Designing a nanobody against an Asticcacaulis plasmid stabilization protein

Our target was a plasmid stabilization protein from Asticcacaulis, possibly just one domain of it: MMVFITRQALADLEDIADFIAQDSPVQAVRFALELKGFCLGLGDRPRGYAQIEGLGEFRRAPYGNYSVFYRLAGADLRISRILHSARLVNADILTD

Our starting binder was this 124-residue nanobody: QVQLVESGGGLVQAGGSLRLSCAASRRLDDFYAMAWFRQAPGKEREFVAKIRNLFGTETYGDSVKGRFTISRDKGKNTVYLQMDSLKPEDTAVYYCAATERRRTGTGASDFDYWGQGTQVTVSS

A model of the two together, with the target as the first chain:
């Protein structure tokens, strides 16, 4: 499946890199690029992660301390958000 | 020493378009972020748009969202501001700014380097 990373998800990736860069600028870039690669790789197994109960079509793929939220939209896999796994998630934060 | 040189300003009628350029003397990859600010007479400098280096993430001020687009060409060490649907309220001196430090804000104090500005005048 073709993977589309939304503007908000790209901003989430930049925020994650910014957070890690406080301690290690080199690790920030490495981790952010690896996480982006993980998102792009979800297209190989689009249904590899279960739908989230109560959150419609959204699915959650864990990567380290982060969760990649995505949905299947026709021929595309759309990355909606990339959030720290401890963060509270509802439909409002995932839509857009 | 970092040099930022704005160009592309001028006089344009309301509803028109204009594209500003900011040429940097260093590689854009040397900066964490680059931004455009503007200052109208008698007003404080206002944030217009920011682009973050790693993934090209854009942030816009509320007054320009949907009308202005920030972009970059790393090969030319240049950041652009495409301004569409211009209004007389957009009349200002436009400044290019950059920071090498990780700063997540959109205030003028978050930016270390500044150009001299280019005038944009939008007539009714």
């Amino acid at each position: 499946m073709m993977v589309f990373i939304t503007r908000q998800a790209l901003a989430d990736l930049e925020d994650i890199a910014d957070f890690i860069a406080q301690d290690s600028p080199v690790q920030a870039v490495r981790f952010a690029l690896e996480l982006k690669g993980f998102c792009l790789g979800l297209g190989d197994r689009p249904r590899g992660y279960a739908q989230i109960e109560g959150l419609g079509e959204f699915r959650r793929a864990p990567y380290g301390n982060y969760s990649v939220f995505y949905r299947l939209a026709g021929a595309d896999l759309r990355i909606s958000r990339i959030l720290h796994s401890a963060r509270l998630v509802n439909a409002d934060i995932l839509t857009d | 020493q970092v040099q930022l040189v704005e160009s592309g300003g001028g006089l344009v009628q309301a509803g028109g378009s204009l594209r500003l350029s900011c040429a940097a003397s260093r590689r854009l990859d040397d900066f964490y972020a680059m931004a455009w600010f503007r200052q109208a007479p008698g007003k404080e400098r206002e944030f217009v748009a920011k682009i973050r280096n790693l993934f090209g993430t854009e942030t816009y001020g509320d007054s320009v969202k949907g009308r202005f687009t920030i972009s970059r060409d790393k090969g030319k060490n240049t950041v652009y501001l495409q301004m569409d649907s211009l209004k007389p309220e957009d009349t200002a001196v436009y400044y290019c700014a950059a920071t090498e430090r990780r700063r997540t804000g959109t205030g003028a104090s978050d930016f270390d380097y500044w150009g001299q500005g280019t005038q944009v005048t939008v007539s009714s």

The site was a helical surface of the target, where acidic E14, D15 and D18 lay beside nonpolar L10, L13, V29, A32 and L33. From the binder's CDR2, F55 rested against target L13, E14, A32, L33 and K36, and L54 against V29. Binder R52 formed salt bridges with target D15 and D18, T57 hydrogen-bonded to E14, and E58 paired with R7. Binder Y32 in CDR1 and R102 in CDR3 both reached target D18.

Every structure and binding outcome here came from computation, and none was measured. Residues are numbered sequentially along each chain, not by an antibody scheme. At each step, a script made swaps in the best binder so far, which we'll call the working design.

Step 1. The modeled complex suggested that Y32R left binding about unchanged. In CDR1, the tyrosine's hydrogen bond and packing with target D18 gave way to a salt bridge. Binder L54 gained a backbone hydrogen bond, while T57 and R102 each lost a hydrogen bond, so the gains and losses may have cancelled. We kept the starting design.

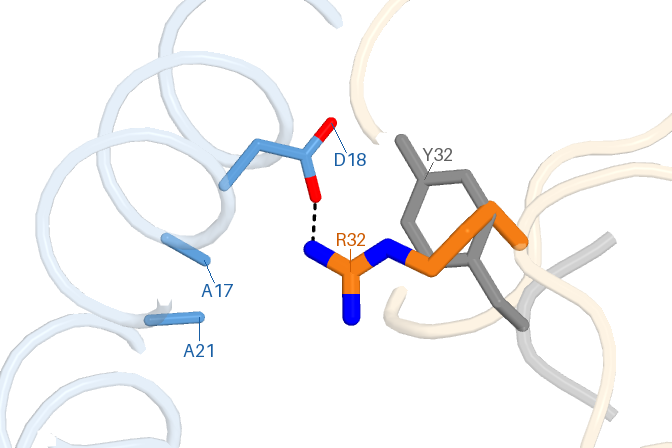
Y32R near target A17, D18 and A21, with the old side chain gray, the new one orange and the target's residues blue. These views use one predicted model apiece and draw its polar contacts as dashes; some don't hold up in repeat predictions, and the text doesn't count them.

Step 2. The F55L/T57G variant was predicted to lose a great deal of affinity. It had no reliable placement on the target, so its contacts were unknown. Leucine offered less surface than the F55 ring, and glycine lacked the hydroxyl with which T57 could bond to target E14. Either loss could have mattered, and neither swap was kept.

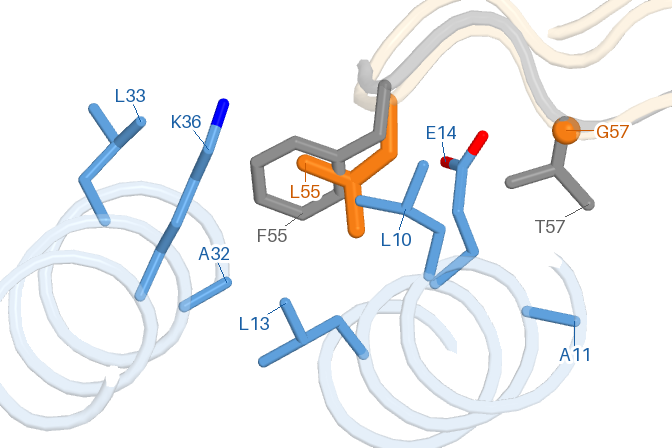
F55L/T57G laid onto the earlier design's pose, with target residues including L13, E14 and L33.

Step 3. We tried L54Y, and predicted binding dropped steeply. The leucine had leaned on target V29, but with tyrosine the model could not settle on a complex. A larger, flatter side chain with a polar tip probably fitted that nonpolar spot poorly. Leucine stayed.

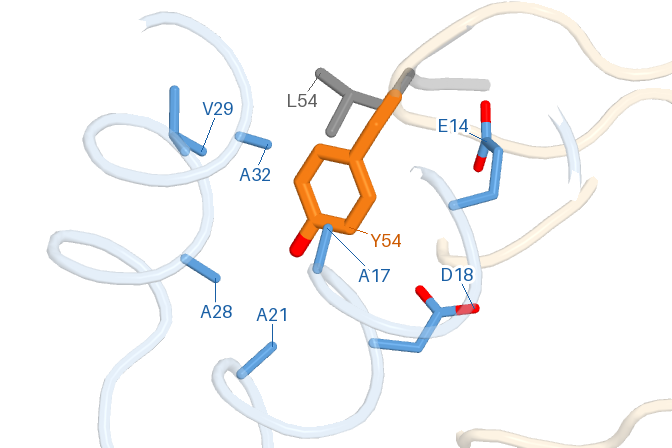
L54Y near target residues including A17, V29 and A32.

Step 4. Judged against the working design, the predicted hold of L54F/R102D was far looser. No trustworthy complex emerged. Position 54 again carried a ring where leucine had met target V29, and in CDR3 an acid replaced the arginine lying against target D18 and Q22. Poor fit and charge repulsion were both plausible, and we dropped the pair.

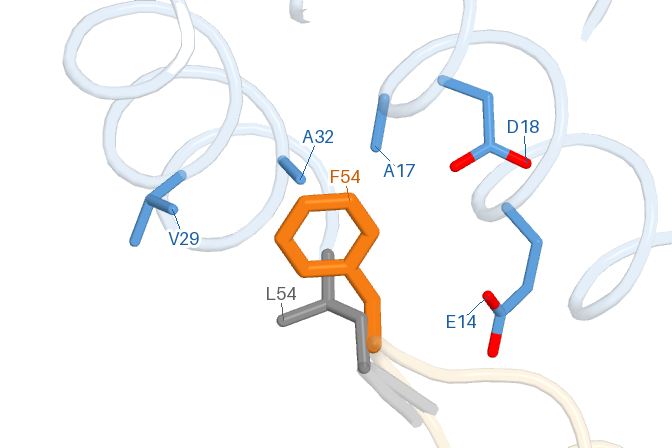
L54F near target residues including A17, V29 and A32.

Step 5. The model suggested that T99V/F111Y tightened binding. Neither CDR3 position made steady contact with the target, before or after. Binder R102, however, gained a salt bridge to target D18, giving up its hydrogen bond to that residue's backbone and its contact with Q22. Perhaps the swaps adjusted how the loop presented its arginine, though we couldn't separate their effects. This became the working design.

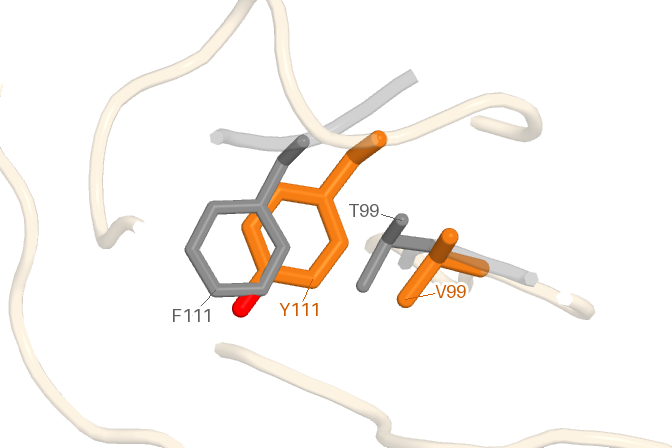
T99V/F111Y, with no target residue close enough to draw.

Step 6. The F55R variant was expected to lose much of its affinity. In the working design, this ring lay against target L10, L13, A32 and L33, as well as E14 and K36. With arginine, the binder found no dependable position. A charged, flexible side chain was presumably a poor substitute on that largely nonpolar patch, so F55 stayed.

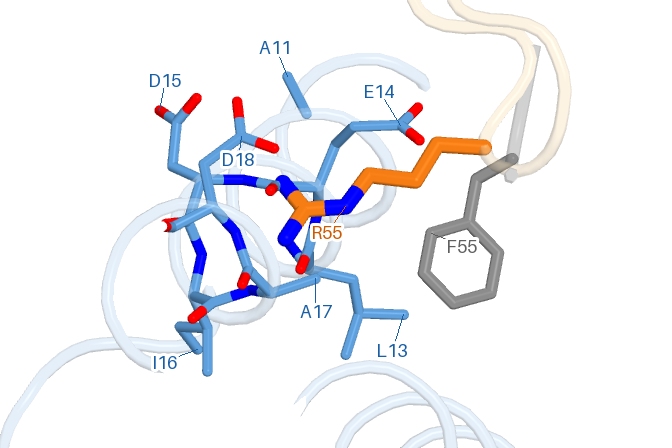
F55R laid onto the earlier design's pose, with target residues including L13, E14 and D18.

Step 7. Next came F55G, and binding fell sharply in the model. Again the complex was uncertain. Glycine could in principle keep the backbone hydrogen bond to target E14, but had nothing to lay against L13 or L33. That pointed to the ring itself as important, and we kept it.

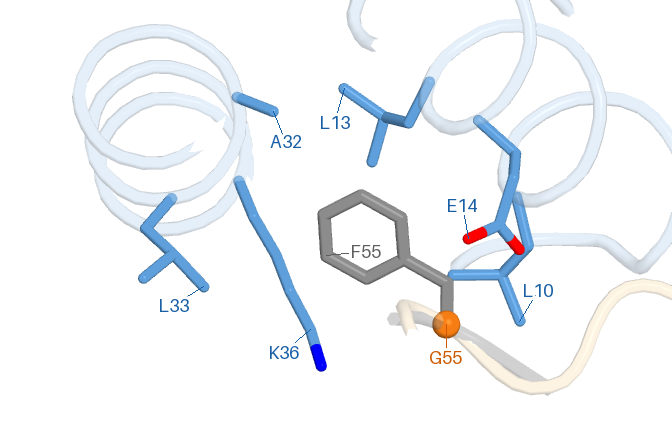
F55G laid onto the earlier design's pose, with target residues including L10, L13 and L33.

Step 8. Beside the working design, F55A/E58D had a much weaker predicted grip. The model could not place it convincingly. Alanine left only a methyl group for the ring's patch, and aspartate shortened the acid that had paired with target R7. Losing the ring might have been enough, so we learned little about position 58. Both swaps were discarded.

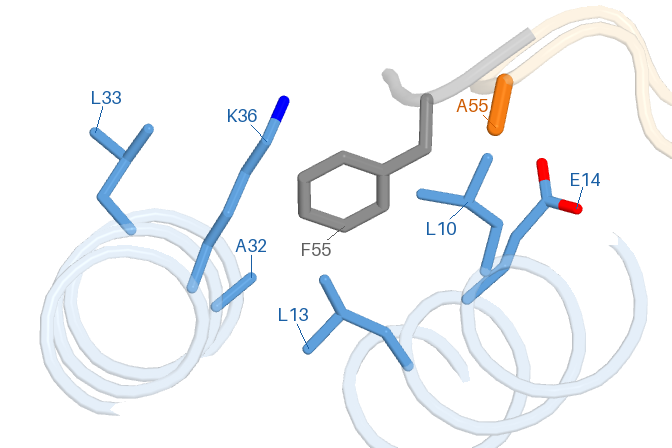
F55A near target residues including L13, A32 and L33.

Step 9. The modeled complex indicated that D30S/G107S strengthened binding. Neither position, in CDR1 and CDR3 respectively, touched the target steadily with either residue. Elsewhere, binder L54 picked up packing against target V29, and R102 added a salt bridge to E14 and contact with A17. Removing a negative charge may have suited this acidic site, or replacing glycine may have steadied the loop. We carried both swaps forward.

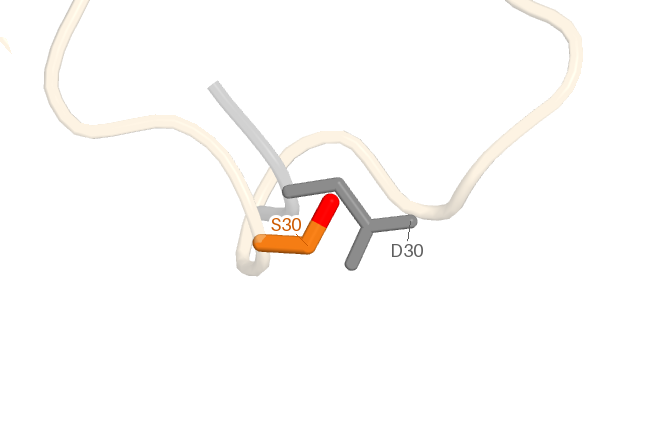
D30S, with no target residue near enough to show.

Step 10. The R101G/T104A variant was predicted to give up a lot of affinity. These CDR3 positions had no steady target contacts before or after, yet the gains of step 9 vanished: binder L54 left target V29, and R102 lost E14 and A17. A change in loop shape or the loss of positive charge could have been responsible. The working design stood.

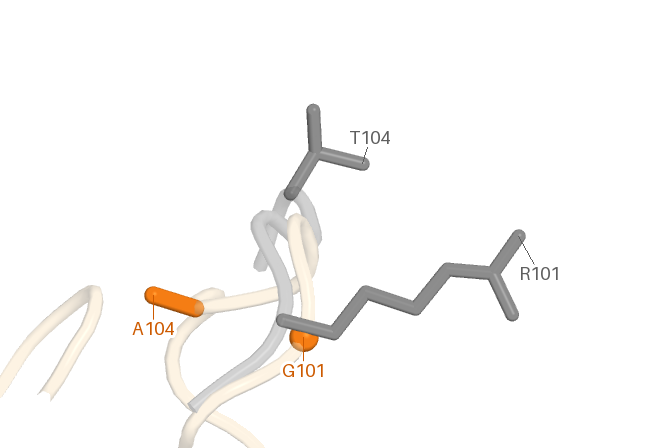
R101G/T104A, with the old binder laid onto the new pose and no target residue close enough to draw.

Step 11. We tried N53S/F55W, and modeled binding plunged. Binder N53 had only grazed target E14, whereas F55 covered the nonpolar patch, and the variant had no credible binding position. Tryptophan may have been the wrong shape despite being aromatic, but the serine could also have contributed. We kept neither.

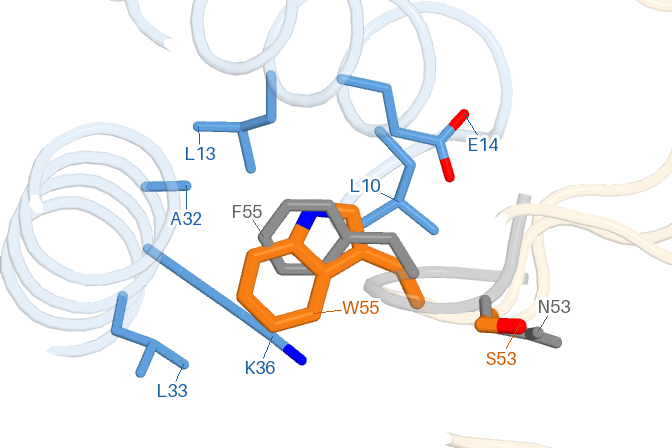
N53S/F55W near target residues including L13, E14 and L33.

Step 12. Judged against the current working design, Y32R had a looser predicted hold. Arginine replaced the tyrosine's hydrogen bond to target D18 with a salt bridge and also touched A21. Binder T57 and T104 gained contacts, but R102 lost its bridge to target E14 and its packing on A17 and D18. The arginines may have competed, which could cost more now that R102 was better engaged than in step 1. Tyrosine stayed.

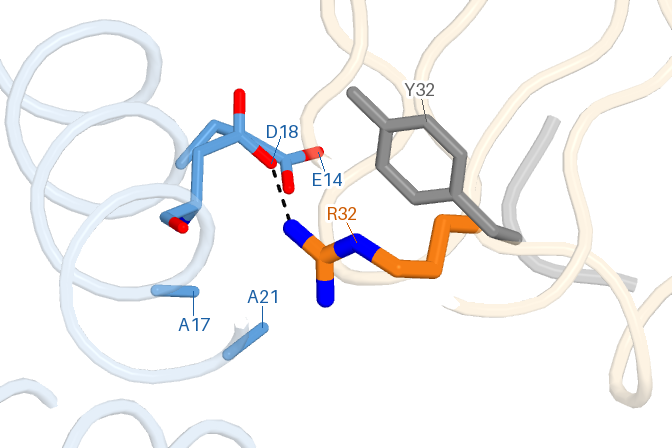
Y32R near target E14, A17, D18 and A21.

Step 13. The model suggested that Y32F/T57F greatly weakened binding. It offered no reliable complex to inspect. Both swaps removed a hydroxyl from a residue that had hydrogen-bonded to a target acid, Y32 to D18 and T57 to E14. The ring at 57 might also have crowded target A11. We set both aside without knowing which mattered more.

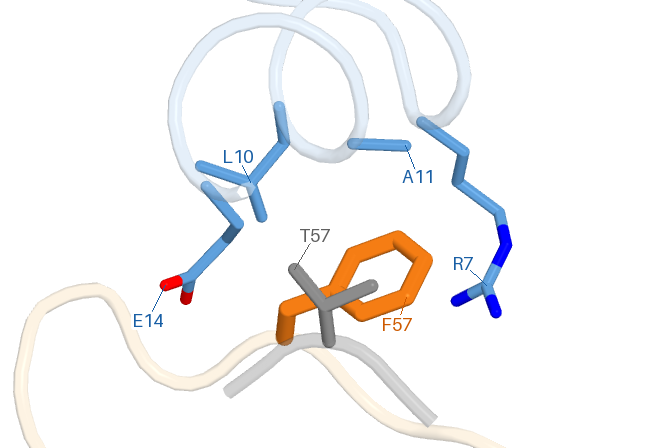
T57F near target R7, L10, A11 and E14.

Step 14. The Y32F/L54A variant was expected to lose substantial affinity. Its position on the target was also unresolved. Phenylalanine could not make the tyrosine's hydrogen bond to target D18, and alanine was probably too short to reach V29 as leucine had. Either could explain the result, and the working design was unchanged.

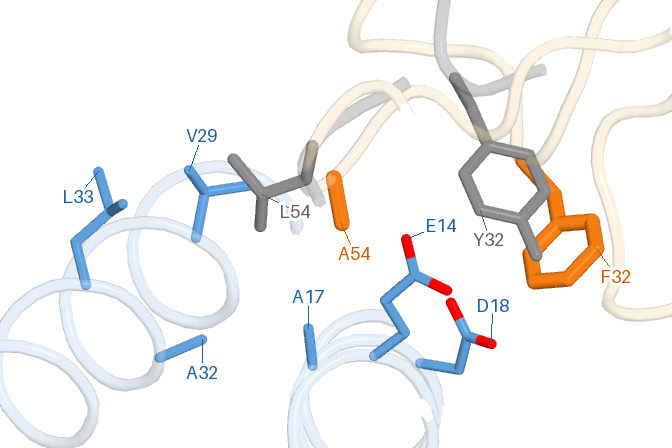
Y32F/L54A near target residues including D18, V29 and L33.

Step 15. We tried N53F, and predicted binding rose. Like the asparagine, the phenylalanine only brushed target E14, so the contacts did not explain the gain. Sitting between binder R52 and L54, it might have helped CDR2 hold its shape. This became the working design.

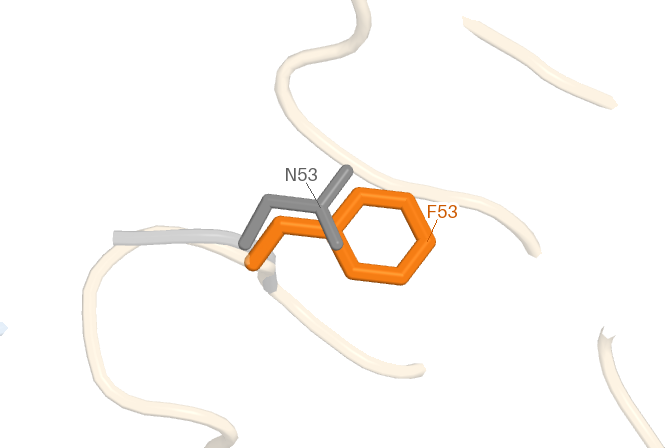
N53F, with no target residue close enough to draw.

Step 16. Against that design, the modeled grip of Y32R/R102G was looser. Binder R32 bridged to target D18, but glycine gave up R102's salt bridges to E14 and D18 and its packing on A17 and A21. Binder L54 and T57 also lost their hydrogen bonds to target E14. Fresh contacts from binder T57, R103 and T104 apparently did not compensate, and we dropped both swaps.

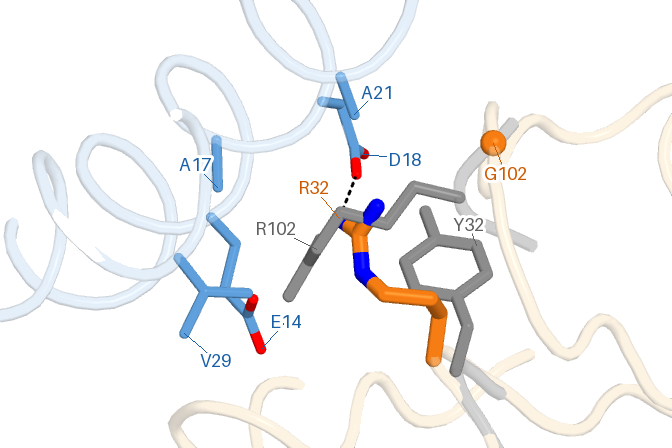
Y32R/R102G near target residues including E14, D18 and A21.

Step 17. The modeled complex suggested that F31L/T104A made little difference to binding. Binder position 31 had no steady target contact either way. T104 had skimmed target D18 and Q22, and alanine settled against D18. So the alanine seemed tolerable here, hinting that it was not the whole problem in step 10. We kept the working design.

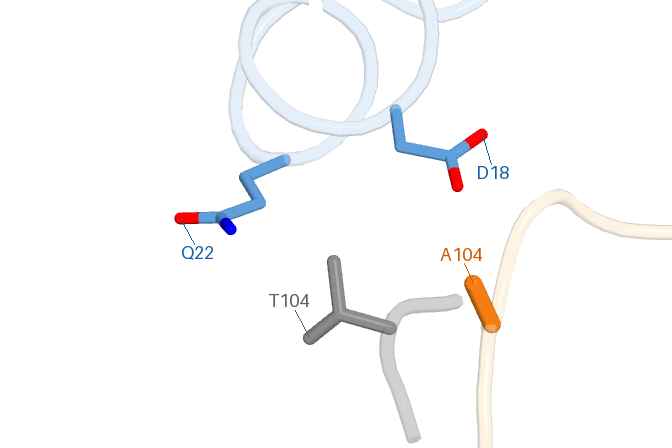
T104A near target D18 and Q22.

Step 18. The Y32R/R101G variant was predicted to lose affinity. Binder R32 again traded the tyrosine's contacts for a salt bridge to target D18, while position 101 went from no steady contact to grazing A21. Binder T57 gained target L10 and T104 bonded to D18, but T57's hydrogen bonds and R102's salt bridge to E14 disappeared. As in step 12, gripping D18 seemed to come at the expense of E14, though R101G may have contributed. Neither swap was kept.

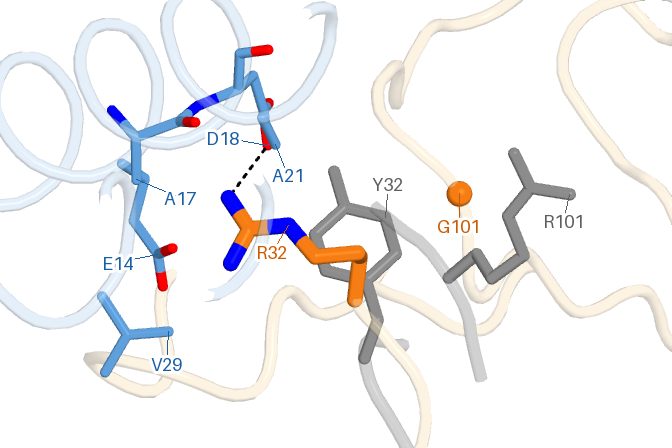
Y32R/R101G near target residues including E14, D18 and A21.

The best design overall came from step 15 and carried D30S/N53F/T99V/G107S/F111Y. It had a confidently modeled interface and was predicted to bind far better than the start: QVQLVESGGGLVQAGGSLRLSCAASRRLDSFYAMAWFRQAPGKEREFVAKIRFLFGTETYGDSVKGRFTISRDKGKNTVYLQMDSLKPEDTAVYYCAAVERRRTGTSASDYDYWGQGTQVTVSS

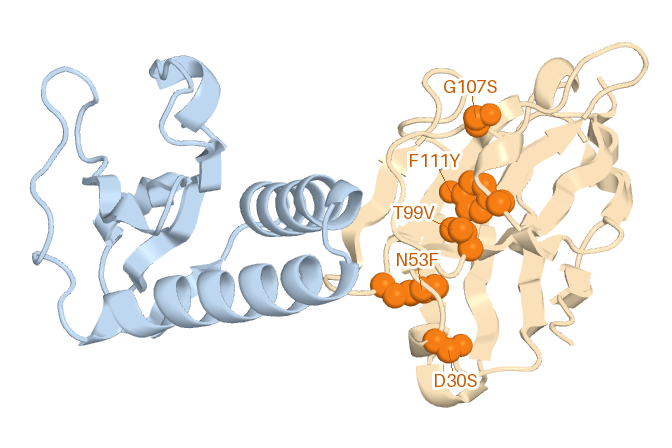
The whole final complex, with the target pale blue, the binder pale orange and the side chains that differ from the start as orange spheres.

So what did this target want? The predictions favored a closely fitted nonpolar pair in the binder's CDR2: phenylalanine at 55 against target L10, L13, A32 and L33, and leucine at 54 against V29 and L33, with both backbones hydrogen-bonded to E14. Every variant that altered either residue, whether to something larger, smaller or charged, was predicted to bind far worse, though many carried a second swap.

Around that pair, the predictions favored partners for the target's acids. Binder R52, which was never varied, bridged to target D15 and D18, and R102 to E14 and D18. The hydroxyl-bearing T57 and Y32 bonded to target E14 and D18 respectively. The models argued against an extra arginine at 32, and against combinations that removed those hydroxyls, R101 or R102. The favored swaps all lay at positions with little or no target contact, which suggested preserving the contacting side chains and tuning the loops around them.